The starting design was an antibody Fv modeled against a largely helical face of a DUF4404 family protein from Gammaproteobacteria.

Target: MWWRKCTNRSFIRPMPEKNLQQLINQLREEIAQLPESDHSARERLTTLVTDLEARLEAPDPQDHDTLVQNVRESIRHLEVEHPRTTGVLNHIMMTLSNMGI

Starting design: VH: EVQLVQSGAEVKKPGSSVKVSCKASGGIFGSFLSSWVRQAPGQGLEWMGVILPLFGEANYAQKFQGRVTITADESTSTAYMELSSLRSEDTAVYYCARAYMVFDPLDYWGQGTLVTVSS VL: NFMLTQPHSVSESPGKTVTISCTRSSGEIGKNFVQWYQQRPGSAPTTVIYESDKRPSGVPDRFSGSIDSSSNSASLTISGLKTEDEADYYCQSSDNYSVFKVFGGGTKLTVL

Modelled complex:
Amino acid sequence: MWWRKCTNRSFIRPMPEKNLQQLINQLREEIAQLPESDHSARERLTTLVTDLEARLEAPDPQDHDTLVQNVRESIRHLEVEHPRTTGVLNHIMMTLSNMGI
Amino acid sequence: EVQLVQSGAEVKKPGSSVKVSCKASGGIFGSFLSSWVRQAPGQGLEWMGVILPLFGEANYAQKFQGRVTITADESTSTAYMELSSLRSEDTAVYYCARAYMVFDPLDYWGQGTLVTVSS
Amino acid sequence: NFMLTQPHSVSESPGKTVTISCTRSSGEIGKNFVQWYQQRPGSAPTTVIYESDKRPSGVPDRFSGSIDSSSNSASLTISGLKTEDEADYYCQSSDNYSVFKVFGGGTKLTVL
């Protein structure tokens, strides 16, 4: 599945929460495609999905640092052989950066 | 081995634009980050921005917001940085650099591209 | 939106130890990784410390990194100085968003 390029236009309003939800959905798809032998990776990423969804529903600036650290830990435990999943996680990190705090 | 080869030196007039290319080989291009860093003569390193080529997502340092555009062409494994409304202060060596993860150091650097802005 | 402040220059004799500081103006330095780069004249930078205190393969163990939360600073320490260590050194950290990188002003190390 190819990610579509985003274009910045003067009349397009950014909706970062909708963008993050779309990336969370994409992360779920990548988790489902991980090999069954990667139990630790699947469990960690599933927990991350829950944390990301909770942030979307009830944003709390104090939870931001914890969430960012959890994304970092998830990326650190992925091996190079998961480049699509790594790409989605990197995109989530960039999106969190754009949401501020 | 990952290698980054940049386009050649350029001489530009104030008010014009420059577009520097950075071709990557020997690694995964799309899923990893490509950053641009410049260094004016005798000065320090200055981070300009980053792109995630697979998604086309770019982020820019506030200082360059509105003047810089970073793009990527995954089919050629090439990143581009375009800086508009050039001034003499923009005279610098422009580096592309890559990181595997957002929190990683910039481990792979191009050779640098000298851009000279003079009247 | 923070700055990293380094001394403009440091000098020390071969065989001695030098410490280069990197002080963060706002936010906690310990909440983000600090990287250190070495740059020789005419060359692109290379990483000598990553994740605040780790060495990439090929970097001698006389290079070490540390964090001091009380002064909100990072340090690069080079022991057993060699003439080839003469270079510019940059610290780098991130804004709270980790994708936005900030470099220190750089330190010129002279080995006398």

All structures were computed, not measured, so every effect on binding is a prediction. Numbering runs sequentially along each chain.

Heavy-chain CDR3 lay across target R72, I75, R76 and T86, with the backbone of its Y100 and V102 hydrogen-bonded to target N90. Heavy-chain L52 and F55 covered the patch around target H91. Light-chain E51 and K31 formed salt bridges with target R76 and D65, respectively.

Heavy-chain F32Y left predicted binding about the same. The phenylalanine had no steady partner, whereas the tyrosine reached target T86. The added contact brought no clear benefit, and the starting design remained the incumbent.

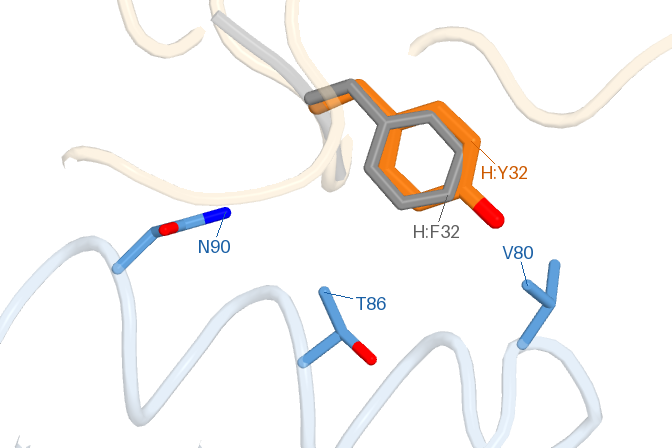
Heavy-chain F32Y is shown with target V80, T86 and N90, with the old side chain gray, the new one orange and the target blue. Dashes in these pictures mark polar contacts in a single prediction; the text goes by what most predictions agree on, which may be fewer bonds.

Heavy-chain E57T with light-chain Y97R tied the incumbent in silico. The threonine kept target H91 and M94 and added a hydrogen bond to the histidine. The arginine traded a backbone hydrogen bond to target S97 for bonds to the backbone of target G100 and I101. Neither swap was kept.

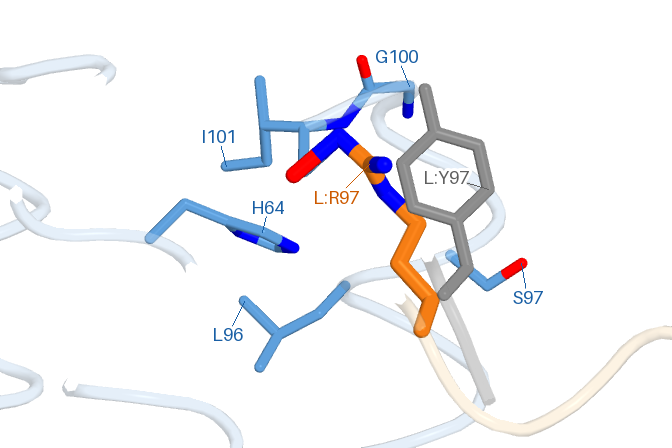
Light-chain Y97R appears with target S97, G100 and I101.

Heavy-chain I28S and M101E with light-chain V99I and K101L gave a predicted loss. The serine nearly let go of target P83, the glutamate kept target I75 but lost T86, and the salt bridge to target D65 disappeared. Light-chain I99 met target M94, while the leucine had no steady partner. Placing a charge against hydrophobic target I75 may have been costly, though that swap was not tested alone.

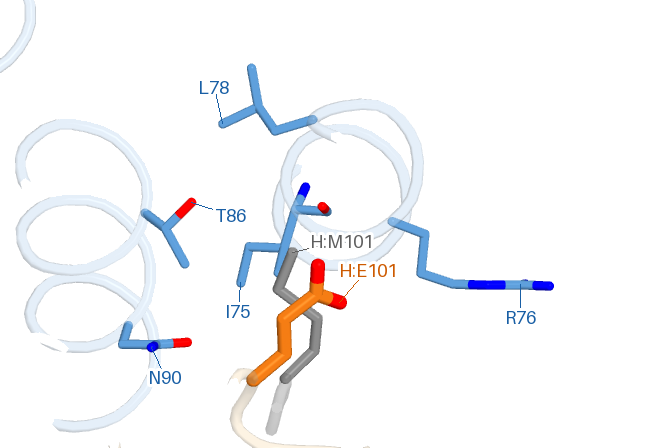
Heavy-chain M101E appears with target I75, R76 and T86.

Heavy-chain L52S, F55N, Y100L and F103W together were predicted to diminish binding sharply. The old side chains had covered target H91, V80, I75 and their neighbors. The new design could not be placed reliably, so stripping away hydrophobic packing is only a plausible explanation.

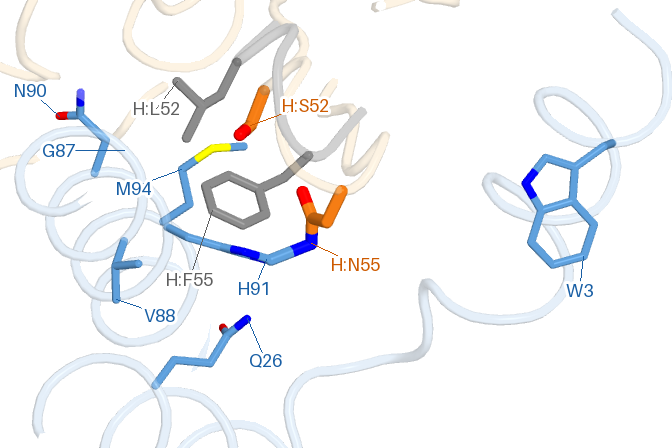
Heavy-chain F55N and L52S appear with target G87, H91 and M94.

Light-chain F33Y made no appreciable difference in silico. Unlike the phenylalanine, the tyrosine rested against target R72 and hydrogen-bonded to it, and light-chain Y97 picked up target H64 and D65. These additions did not explain the flat result.

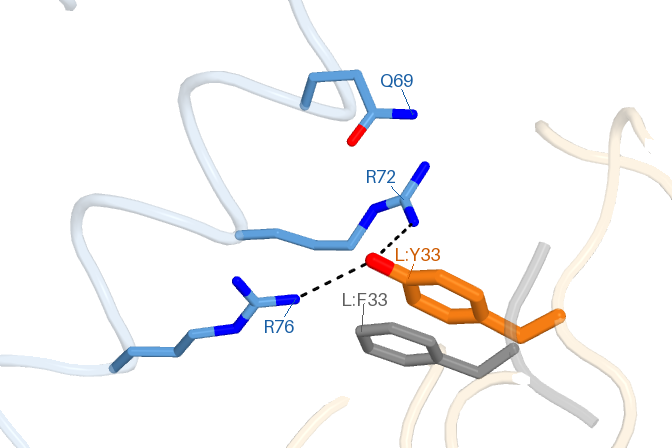
Light-chain F33Y appears with target Q69, R72 and R76.

Predicted binding held steady with heavy-chain N59Y. A hydrogen bond to target N98 gave way to packing against target M94, and the Fv shifted. Light-chain E51 gained a salt bridge to target R72 while heavy-chain S31 lost its hydrogen bonds to target P83 and N90, perhaps an even trade.

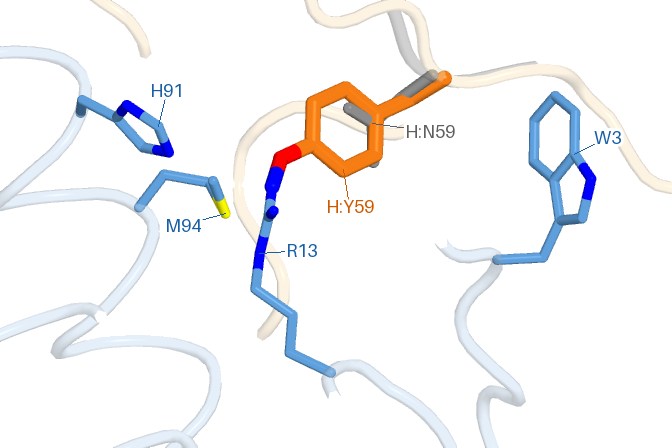
Heavy-chain N59Y appears with target H91 and M94, with the old binder overlaid on the new pose.

Light-chain E51D was neutral in silico. The shorter acid still paired with target R76, suggesting that this salt bridge tolerated either length.

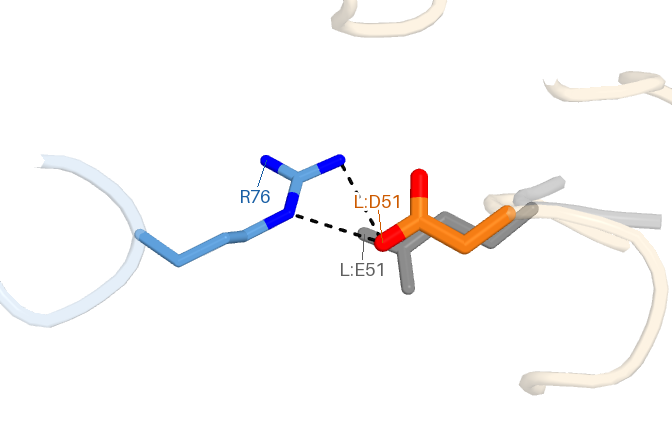
Light-chain E51D appears with target R76.

Light-chain Y97S brought neither a predicted gain nor a loss. The serine still hydrogen-bonded to target S97, so the ring seemed dispensable. Light-chain N96 gained a hydrogen bond to target D65 as heavy-chain S31 lost its bond to target N90.

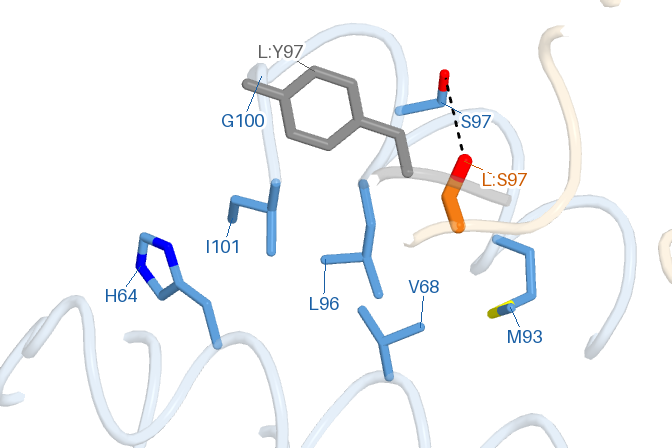
Light-chain Y97S appears with target H64, M93 and S97.

Heavy-chain F32M with Y100F matched the incumbent in silico. The methionine found no steady partner. The new phenylalanine lay against target I75, E79 and T86 instead of V80 and kept the backbone bond to target N90, which needs no side-chain hydroxyl.

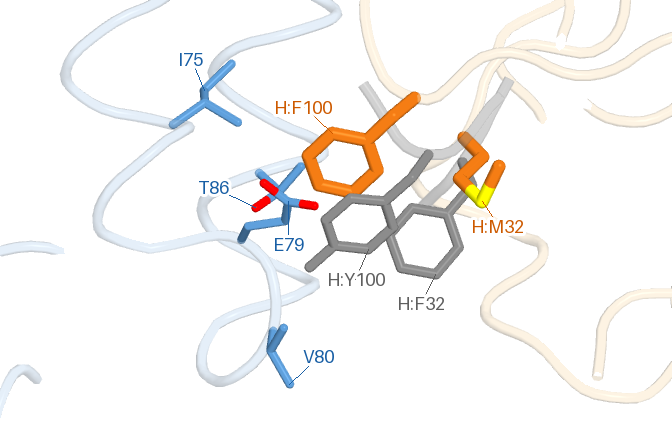
Heavy-chain Y100F and F32M appear with target I75, E79, V80 and T86.

Heavy-chain L33E with A58G underperformed the incumbent, still the starting design, in silico. The leucine had only grazed target N90 and M94, and the alanine had no lasting contact. No dependable pose emerged, leaving open whether the new charge or the more flexible glycine was responsible.

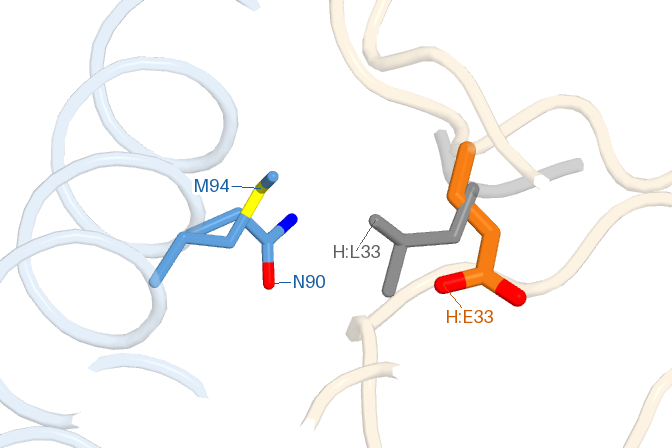
Heavy-chain L33E appears with target N90 and M94.

Heavy-chain M101I was predicted to boost binding and became the incumbent. Methionine had touched target I75 and T86; in a shifted pose, isoleucine nestled among target R72, I75, R76 and M93. Its compact, branched shape probably suited this surface of hydrophobic side chains and arginine stems. Heavy-chain D104 gained a salt bridge to target R72, and light-chain K54 no longer sat near the like charge of target R76, although the bridge to target D65 was lost.

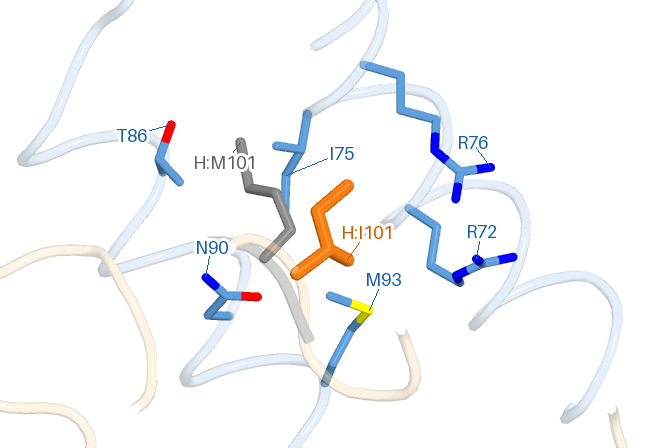
Heavy-chain M101I appears with target R72, I75, R76 and M93.

Heavy-chain L52W produced a predicted loss against the new incumbent. Tryptophan kept the leucine's partners, target N90, H91 and M94, and added target M15 and G87. However, the Fv moved, and heavy-chain S31 and L33 lost their hold on target N90. The bulky ring may have gained its contacts at its neighbors' expense.

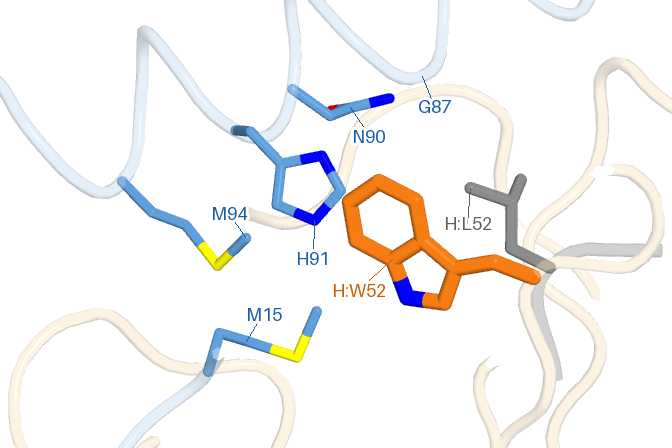
Heavy-chain L52W appears with target M15, N90 and H91, with the old binder overlaid on the new pose.

Heavy-chain L33P and Y100S with light-chain E28S and S94Y underperformed in silico. The proline scarcely reached target N90. Heavy-chain S100 kept the backbone bond to that residue but gave up the tyrosine's contacts with target I75 and T86. Neither light-chain position engaged the target, so the heavy-chain swaps were the likelier cause.

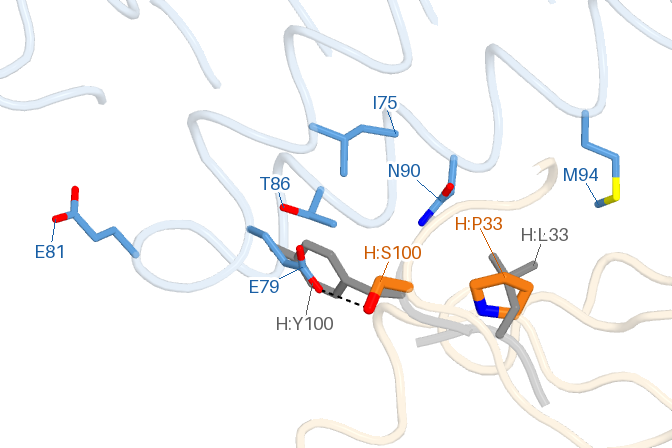
Heavy-chain Y100S and L33P appear with target I75, T86 and N90.

Heavy-chain L54M with light-chain V99I yielded a predicted gain, and both were carried forward. Methionine leaned on target R84 as leucine had. Isoleucine kept target M94 and added packing and a backbone hydrogen bond to target S97. Its extra carbon may have improved the fit, but the swaps were not separated, and V99I had earlier been part of a predicted loss.

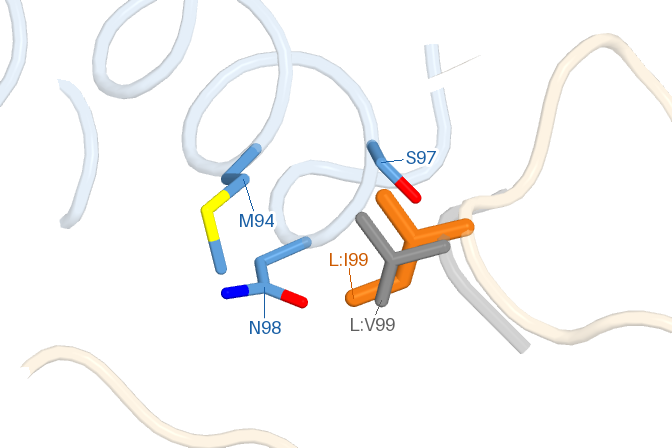
Light-chain V99I appears with target M94, S97 and N98.

Heavy-chain L33S, F55Y and I101Y with light-chain N96T were predicted to diminish binding. Heavy-chain S33 stayed marginal and Y55 kept the old ring's partners, while the threonine exchanged a backbone bond to target H64 for contact with D65. Heavy-chain Y101 left target R72 and R76 for T86 and L89, and the salt bridges to target R72 vanished. The large ring may have disrupted the arrangement that isoleucine supported.

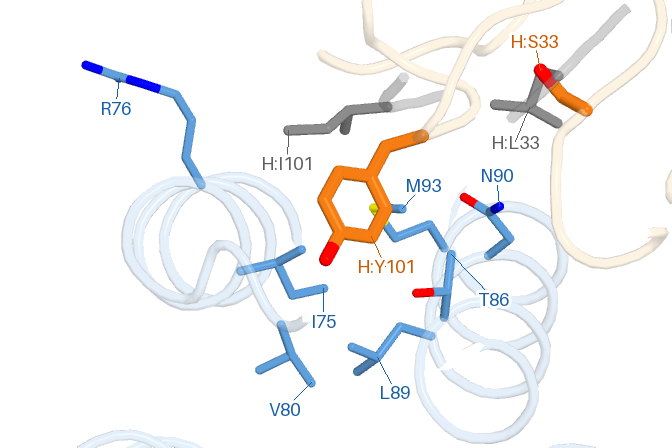
Heavy-chain I101Y and L33S appear with target I75, T86, L89 and N90.

Heavy-chain F55G with light-chain E51A caused a large predicted loss. Glycine gave up the ring's packing over target G87, V88 and H91, and alanine could not pair with target R72 or R76. A hydrophobic anchor and a charged one went together, so either or both could have mattered.

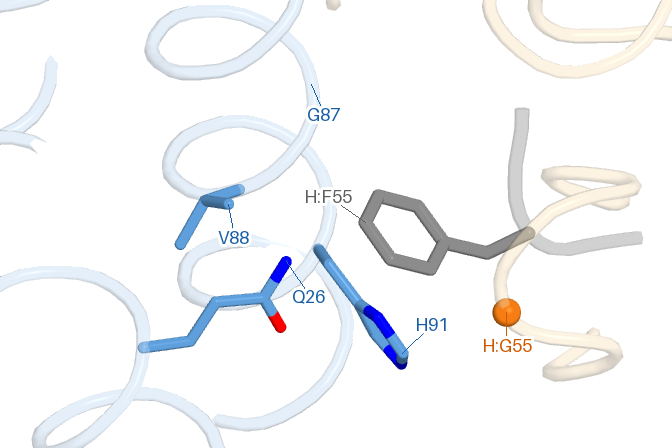
Heavy-chain F55G appears with target G87, V88 and H91.

Heavy-chain Y100K with light-chain S98F ran level with the incumbent in silico and was not kept. Lysine retained the backbone bond to target N90 but lost target I75, V80 and T86. The phenylalanine reached target V68, and the salt bridge to target D65 returned. Either these gains compensated or the tyrosine ring mattered less than its contacts suggested.

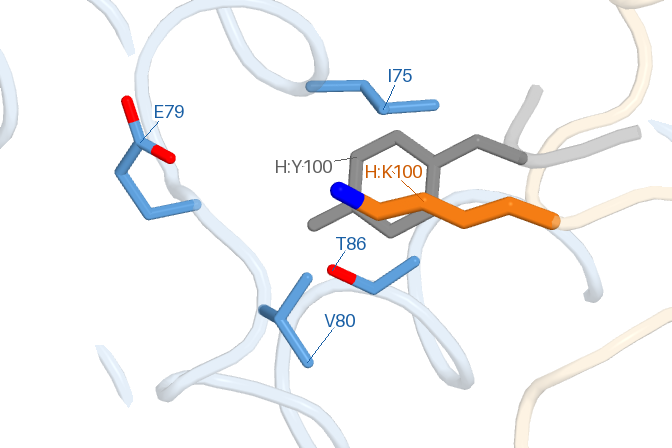
Heavy-chain Y100K appears with target I75, V80 and T86.

Heavy-chain F103Y with light-chain F33Y, S98K and F100E outperformed the incumbent in silico and replaced it. Heavy-chain Y103 kept target V68 and M93 and added R72. Light-chain Y33 stayed against target R72, the lysine only brushed target S97, and the glutamate had no steady partner. Fuller packing around target R72 might have helped, but other contacts came and went, and no single swap could be credited.

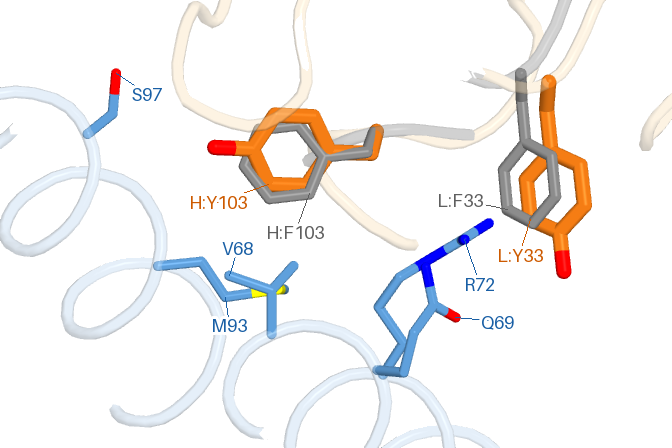
Heavy-chain F103Y and light-chain F33Y appear with target V68, R72 and M93.

That design was the best overall, with a confidently modeled interface and a large predicted gain over the start. It carried heavy-chain L54M, M101I and F103Y and light-chain F33Y, S98K, V99I and F100E.

Final design: VH: EVQLVQSGAEVKKPGSSVKVSCKASGGIFGSFLSSWVRQAPGQGLEWMGVILPMFGEANYAQKFQGRVTITADESTSTAYMELSSLRSEDTAVYYCARAYIVYDPLDYWGQGTLVTVSS VL: NFMLTQPHSVSESPGKTVTISCTRSSGEIGKNYVQWYQQRPGSAPTTVIYESDKRPSGVPDRFSGSIDSSSNSASLTISGLKTEDEADYYCQSSDNYKIEKVFGGGTKLTVL

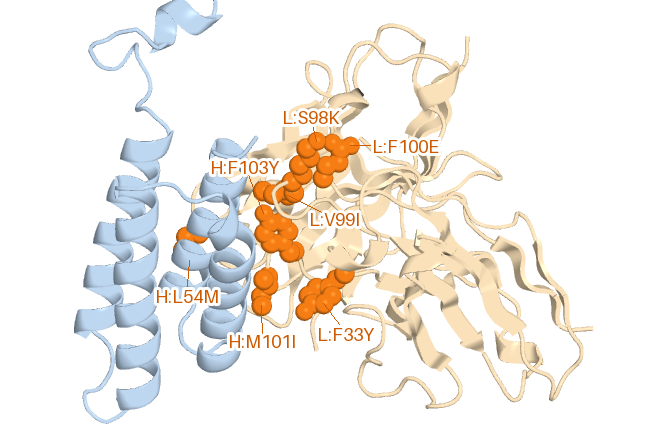
The final complex is shown with the target pale blue, the binder pale orange and the changed side chains as orange spheres.

Against this target, the predictions favor a branched hydrophobic residue at heavy-chain 101, facing target I75 and the stems of R72 and R76. Isoleucine there was the only lone swap to give a predicted gain. They also favor acids at heavy-chain 104 and light-chain 51 to pair with those arginines, with aromatics alongside at heavy-chain 103 and light-chain 33. Along target G87 to S97, the preferred design has leucine at heavy-chain 52, phenylalanine at heavy-chain 55 and isoleucine at light-chain 99, with the backbone of heavy-chain 100 and 102 bonded to target N90.

The predictions argue against tryptophan at heavy-chain 52. Less certainly, because these swaps came in groups, they disfavor glutamate or tyrosine at heavy-chain 101, replacing heavy-chain L33 or F55, and removing the acid at light-chain 51. Extra hydrogen bonds alone often left predicted binding unchanged, so the predictions favor refining hydrophobic fit while preserving the salt bridges to the target's arginines.